# Reshaping a minibinder against an Actinoplanes anti-sigma factor antagonist

The target was an anti-sigma factor antagonist from Actinoplanes, possibly a single domain of the full protein.

Target sequence: MSEQYLSVSVEQVAPAVTVLTPIGEIDRDSSPALAEAAEPPLDADGCRLIVDLSGVTFCDSAGINLLFRLHRRVAARGGAVSVAGARGIVLQALTVINMSRMLSMHPTLDEAVREATA

Starting binder, 92 residues: SIFEEFEEFPPLFKKMIEVIAKSEGVSPEDVEEVLEELFERGIKSRNPRNEIEEILRKHGLEPTEDLVDGIRFLARNFQNKDDLAEIIEFLQ

Backbone model:
Amino acid sequence: MSEQYLSVSVEQVAPAVTVLTPIGEIDRDSSPALAEAAEPPLDADGCRLIVDLSGVTFCDSAGINLLFRLHRRVAARGGAVSVAGARGIVLQALTVINMSRMLSMHPTLDEAVREATA
Amino acid sequence: SIFEEFEEFPPLFKKMIEVIAKSEGVSPEDVEEVLEELFERGIKSRNPRNEIEEILRKHGLEPTEDLVDGIRFLARNFQNKDDLAEIIEFLQ
């Protein structure tokens, strides 16, 4: 019930490049669904994980913390997490905390995929 | 006020208030007053949109979608102080 306001799809778009597409709201109760979806790609060395935020309408500090923790785990194995398509309050929040200092941010999924597959 | 009791309130949260207030054309003091009343009501709803709209109108503020979203975001971050502290550590 607590997860009914978030759905997450997963697509491997290239070798070692995976897109996670959450739709809805990311908070402490819903973020485990995003964390679970990320687990299979995290097993690969050099994994590039892209989180497409274009369908995310709300993200609190628990969601932001999850993005940081995923990045640290992936980076420890030689990969990276990037985010794409953030807008509204989500984009404003990521900008205020200077998320781009820690991980790549792209205006669109296409730009993120191009960087990850270059 | 609750903000006076928390004088060691993380600088990041105060920055969030200032950025959201400027973005919406309201004063940081207005945002703080709205947040204080929201907390005084003890609302536990995941999305207290109706309550936020009511409080904004009471304080003479237009409850635009962006301002309501901003207040909701700020209220959640105040409630999640441990998460905010972790973000600050990442930024150090």
């Amino acid at each position: 019930m607590s997860e009914q306001y978030l759905s997450v799809s997963v697509e491997q778009v290239a070798p070692a490049v995976t897109v996670l597409t959450p739709i809805g709201e990311i908070d402490r109760d819903s973020s485990p669904a995003l964390a679970e979806a990320a687990e299979p790609p995290l097993d690969a060395d050099g994994c590039r994980l892209i989180v497409d935020l274009s369908g995310v309408t709300f993200c609190d500090s628990a969601g932001i913390n999850l993005l940081f923790r995923l990045h640290r785990r992936v980076a420890a194995r030689g990969g990276a997490v990037s985010v794409a398509g953030a807008r509204g309050i989500v984009l404003q929040a990521l900008t205020v905390i200077n998320m781009s200092r820690m991980l790549s941010m792209h205006p669109t999924l296409d730009e993120a995929v191009r960087e990850a597959t270059a | 006020s609750i903000f006076e009791e928390f004088e060691e309130f993380p600088p990041l949260f105060k920055k969030m208030i200032e950025v959201i207030a400027k973005s919406e054309g309201v004063s940081p003091e207005d945002v703080e007053e709205v947040l204080e009343e929201l907390f005084e009501r003890g609302i536990k709803s995941r999305n207290p949109r109706n309550e936020i709209e009511e409080i904004l109108r009471k304080h003479g503020l237009e409850p635009t979608e962006d301002l309501v979203d901003g207040i909701r975001f700020l209220a959640r971050n105040f409630q999640n102080k441990d998460d905010l502290a972790e973000i600050i550590e990442f930024l150090q």

The site combined acidic loops (E25, D27, D60), nearby aromatics (Y5, F58) and a helical surface bearing I64, F68, I89, A93, V96 and I97, bordered by N65 and several arginines. All structures and changes in binding were computed, not measured. Each variant was made from, and compared with, the best design so far.

## R to E at position 46, L to D at position 91

Predicted engagement of the target waned sharply with these mutations. Binder loop residue R46 had rested on target Y5 and paired with E25, whereas glutamate found no steady partner. In helix 6, binder D91 gave up leucine's contact with target I97 and formed a salt bridge to R101. Either loss could have mattered, and the variant was dropped.

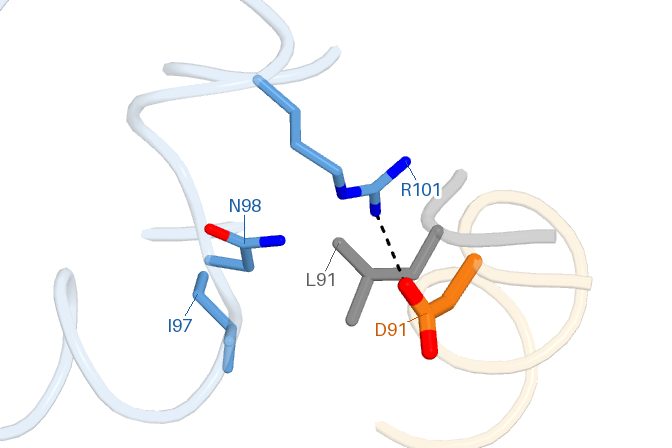
L to D at position 91 near target I97, N98 and R101, with the old side chain gray, the new one orange and target residues blue. These views use one predicted model apiece and draw its polar contacts as dashes; the text goes by what most predictions agree on, which may be fewer bonds.

## L to A at position 12, L to I at position 91

Of the two, this variant and the starting design, the better predicted binder was the starting design. Alanine in binder helix 2 lost the hold L12 had on target I97. Binder I91 lay against target F68, I97 and M102, but the pair was not kept.

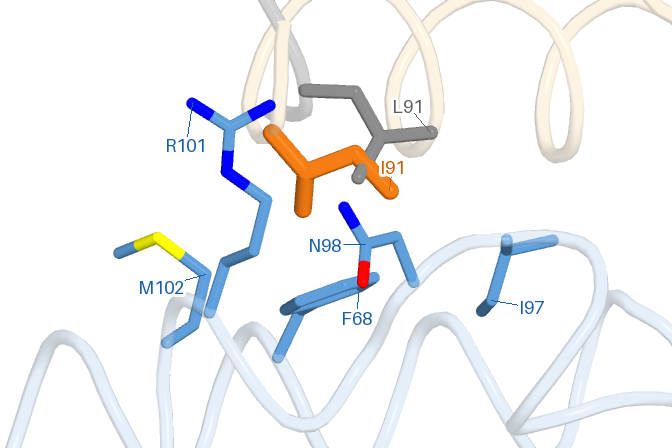
L to I at position 91, with target F68, I97, R101 and M102.

## R to H at position 72, R to F at position 76

With these mutations, the complex was predicted to form far less readily. Both arginines projected from binder helix 5 into the target's acidic loops, R72 pairing with E25 and R76 with D27 and D60. The variant could not be placed reliably, plausibly because neither replacement supplied a dependable positive charge.

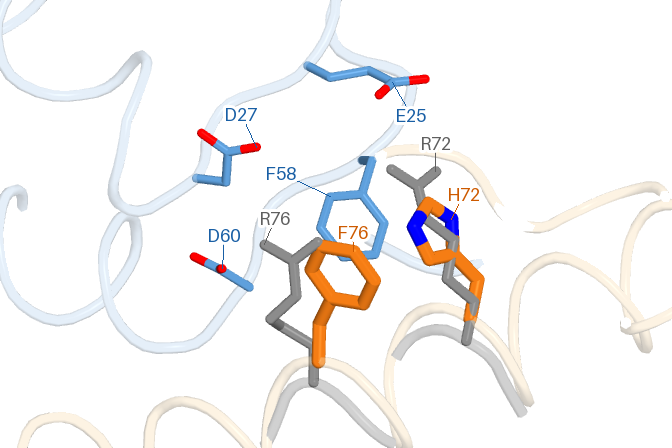
R to H at position 72 and R to F at position 76, with target E25, D27, F58 and D60.

## L to I at position 91

With only this mutation in place, the binder was predicted to outbind the starting design. Leucine had contacted target I97, while isoleucine settled against F68, perhaps because its branched shape suited that ring. This became the best design so far, and suggested that A12 had been the liability in the earlier pair.

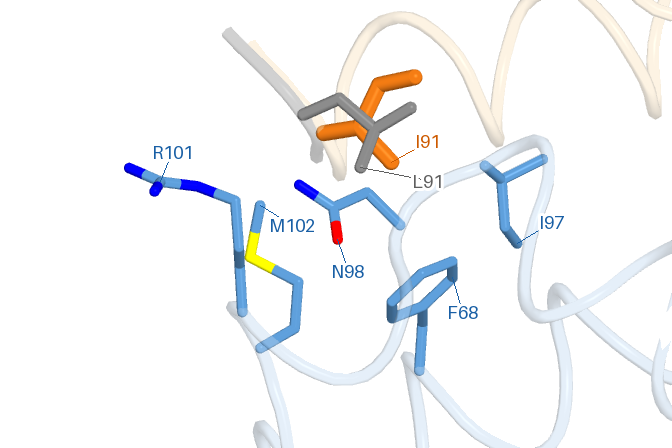
L to I at position 91, with target F68, I97, R101 and M102.

## K to I at position 15, I to V at position 20

This variant's computed affinity was much lower than that of the best design so far. Binder position 15 only grazed target V96, before and after. Position 20 lost a faint contact with target I89 and still brushed Q92. These small changes did not explain so large a drop.

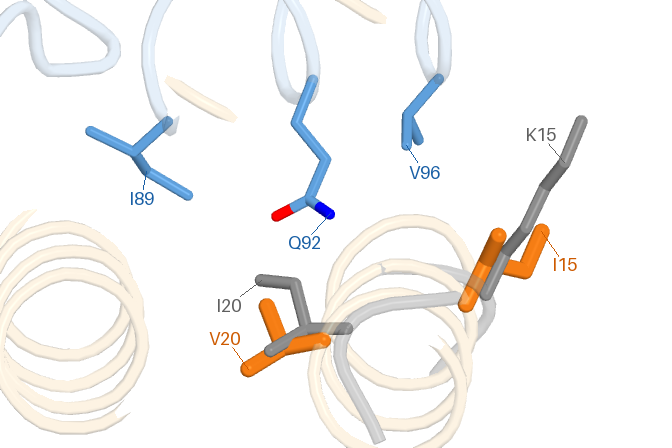
K to I at position 15 and I to V at position 20, with target I89, Q92 and V96.

## N to R at position 80

Modelled engagement waned with this mutation. Binder loop residue N80 had lightly touched target D60 and S61. Arginine instead lay against target R28, so repulsion between like charges was a likely cause.

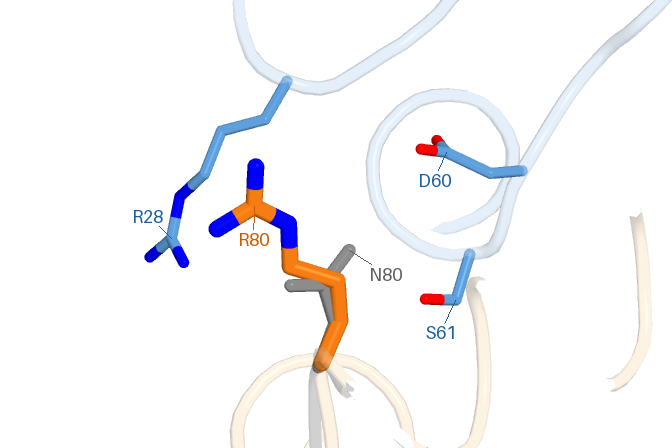
N to R at position 80, with target R28, D60 and S61.

## F to Y at position 73

Between this variant and the best design so far, the prediction strongly favored the latter. Binder F73, in helix 5, sat against target I89 and A93. Tyrosine kept those contacts and also reached F58 and D60, but binder D69 lost its contact with target I89, and binder R76 stopped resting on D60. The added hydroxyl may have been awkward to bury there.

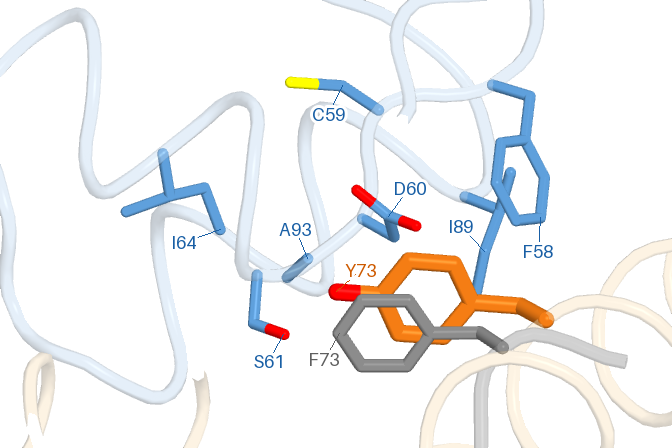
F to Y at position 73, with target F58, D60, I89 and A93.

## I to A at position 91

After this mutation, the complex was expected to form less readily. Alanine lost isoleucine's contact with target F68 and merely skimmed I97. A methyl group was probably too small to cover this hydrophobic patch.

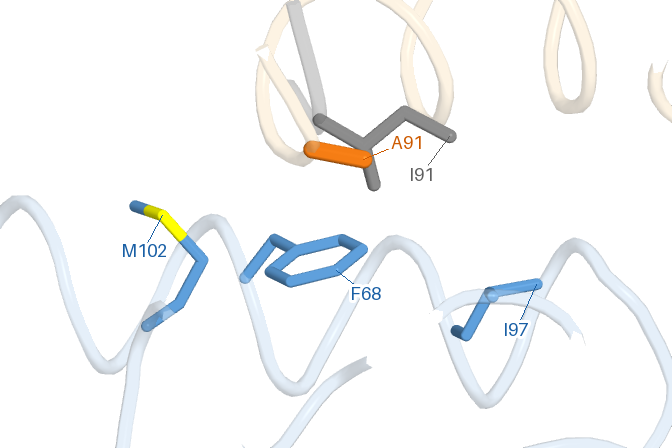
I to A at position 91, with target F68, I97 and M102.

## R to T at position 46

Carrying this mutation, the binder was predicted to underperform the best design so far. Threonine only brushed target D29, surrendering both the contact with Y5 and the salt bridge to E25. Arginine's reach and charge both seemed useful here.

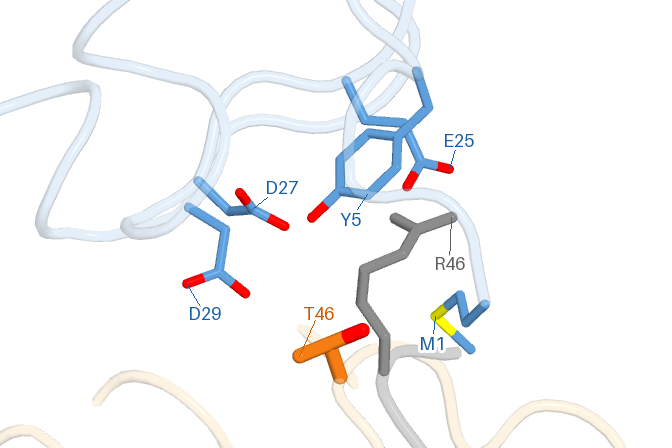
R to T at position 46, with target Y5, E25, D27 and D29.

## R to E at position 46, R to F at position 72

Predicted affinity was far lower for this variant, and no trustworthy arrangement of the complex emerged. The mutations removed the binder's salt bridges to target E25 and put an acid where one of its partners had been, which plausibly left that loop unanchored.

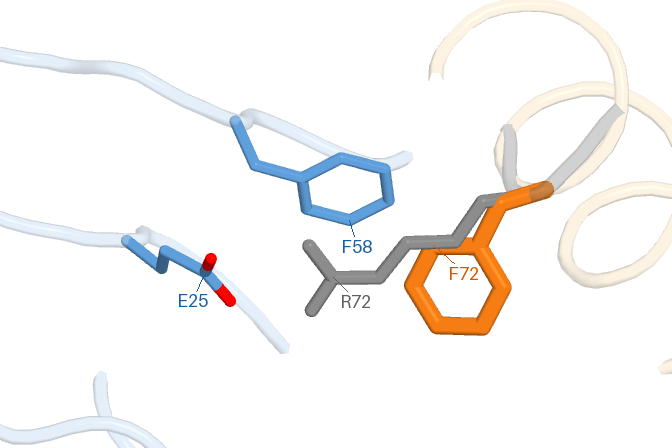
R to F at position 72, with target E25 and F58.

## M to F at position 16, F to N at position 90

Computed engagement intensified with these mutations. In binder helix 2, M16 had contacted target V96, and phenylalanine spread across A93, V96 and I97. In helix 6, F90 had leaned on target N65, F68, R69 and R72. Asparagine kept the F68 contact and hydrogen-bonded to target N65 and R72.

The pair put an aromatic ring on a hydrophobic surface and an amide on a polar rim, though their contributions could not be separated. Both joined I91 in the best design so far.

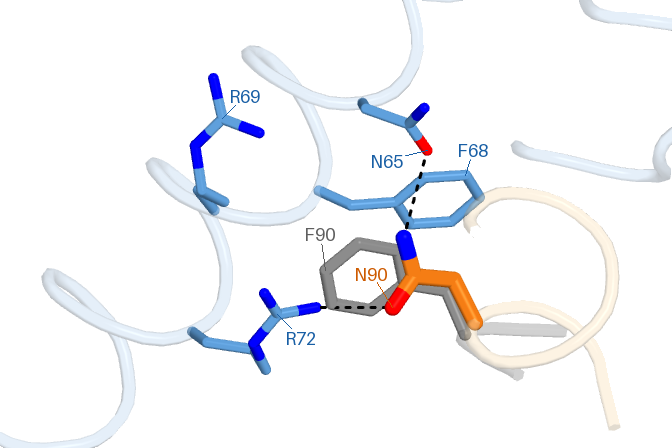
F to N at position 90, with target N65, F68, R69 and R72.

## L to V at position 12, R to M at position 72

Against this variant, the best design so far was much the better predicted binder. The shorter binder V12 only skimmed target V96 and I97. Binder M72 lost the salt bridge to target E25 and hardly reached F58. Binder R76 picked up E25 but let go of D60, apparently a poor substitute.

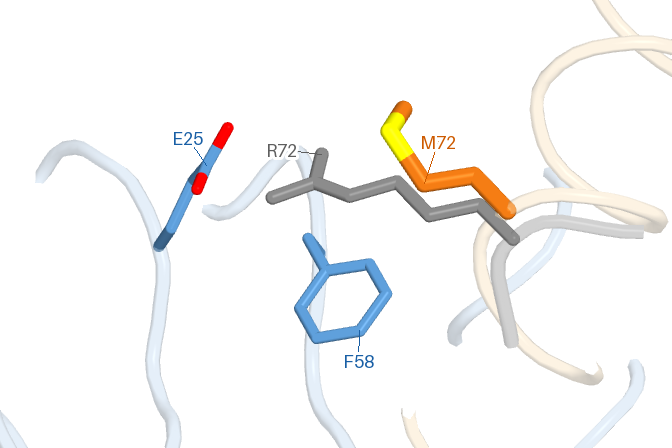
R to M at position 72, with target E25 and F58.

## R to Y at position 72, K to L at position 81

This variant was modelled as forming its complex far less readily. Binder Y72 preserved the contact with target F58 but not the salt bridge to E25. Binder position 81 had no lasting target contact either way, which pointed toward the lost charge at 72 without isolating it.

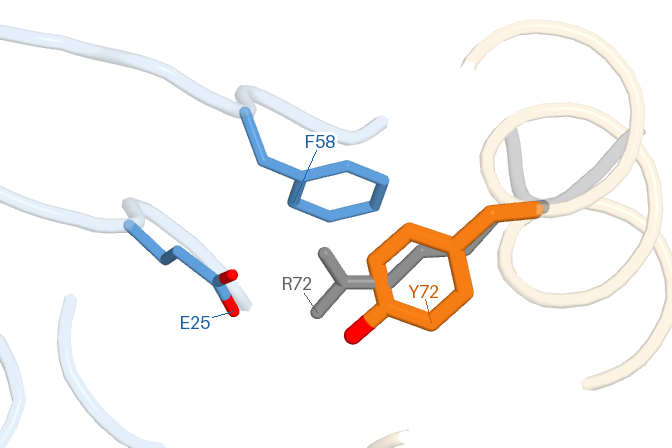
R to Y at position 72, with target E25 and F58.

## N to E at position 90, I to F at position 91

With these mutations in place, the binder was expected to fall far short of the best design so far. Binder E90 traded hydrogen bonds to target N65 and R72 for a salt bridge with that arginine. Binder F91 spread from target F68 to I97, N98 and M102, but lost the backbone hydrogen bond to R101. The lost hydrogen bonds or the ring's bulk may have outweighed the broader contact.

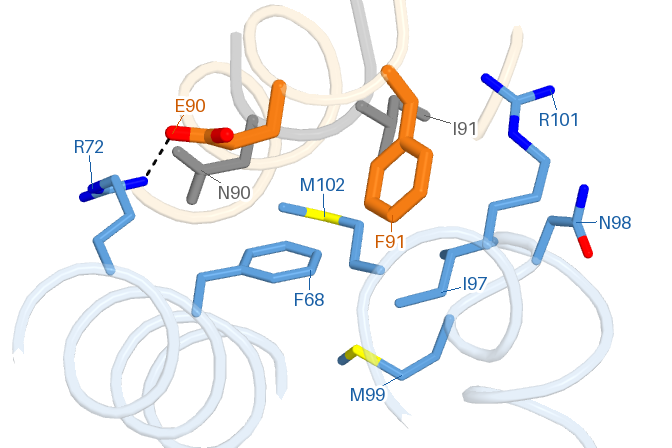
N to E at position 90 and I to F at position 91, with target F68, R72, I97, R101 and M102.

## D to V at position 69, D to E at position 83

This variant's predicted affinity was about the same as that of the best design so far. Binder V69 contacted target I89 as aspartate had. Binder E83, in helix 6, retained the salt bridge to target R28 and added a hydrogen bond to N65. With the main interactions preserved and no clear gain, neither mutation was carried forward.

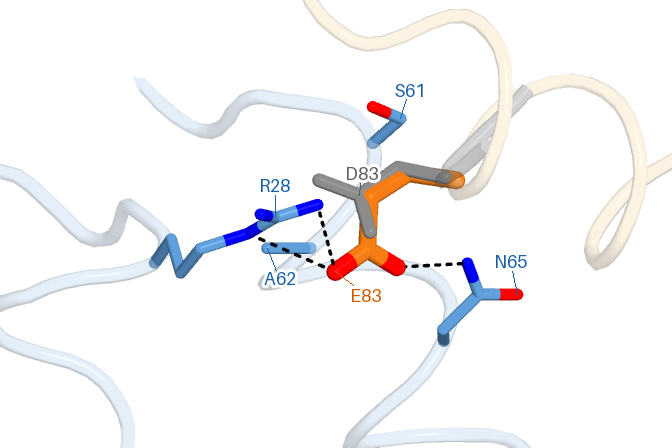
D to E at position 83, with target R28, S61, A62 and N65.

## N to L at position 77, I to L at position 87

Predicted engagement intensified with this pair, and both mutations were kept. Binder L77, in helix 5, gave up a hydrogen bond to target S61 and only brushed it. In helix 6, I87 had contacted target S61 and I64, whereas leucine lay against I64, F68 and I97. Binder I91 also gained contact with I97. A better-filled hydrophobic patch was a plausible explanation, although neither mutation was tried alone.

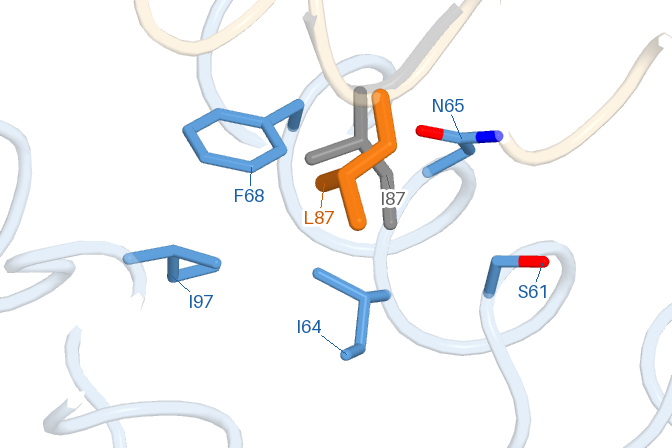
I to L at position 87, with target S61, I64, N65, F68 and I97.

## The final design and what the target favored

That last variant was the best overall, carrying F16, L77, L87, N90 and I91. It was predicted to bind far better than the starting design, with a confidently modelled interface.

Final sequence: SIFEEFEEFPPLFKKFIEVIAKSEGVSPEDVEEVLEELFERGIKSRNPRNEIEEILRKHGLEPTEDLVDGIRFLARLFQNKDDLAELIENIQ

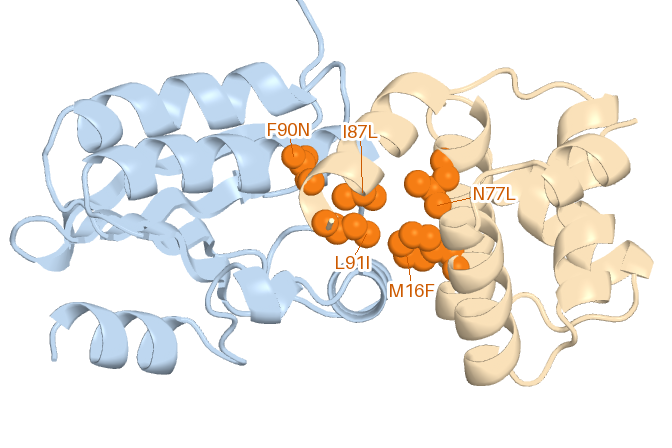
The final complex, with the target pale blue, the binder pale orange and side chains changed from the start as orange spheres.

The predictions favored binder arginines at 46, 72 and 76, facing target E25, D27 and D60. Every variant replacing one did worse, though only position 46 was tested alone. Opposite the target's own arginines, the design retained acids, with binder D83 meeting R28 and E86 meeting R69.

On the target's hydrophobic surface, the predictions favored well-fitted nonpolar side chains: binder L12 and F16 around V96 and I97, F73 against I89 and A93, and L87 and I91 around F68 and I97. At the rim, neutral binder N90 hydrogen-bonded to target N65 and R72, and binder S23 to Q92.

The models argued against a positive charge at binder position 80, a tyrosine at 73, a very small side chain at 91 and, less directly, shortening L12. Extra contacts or a new salt bridge did not by themselves ensure better predicted binding.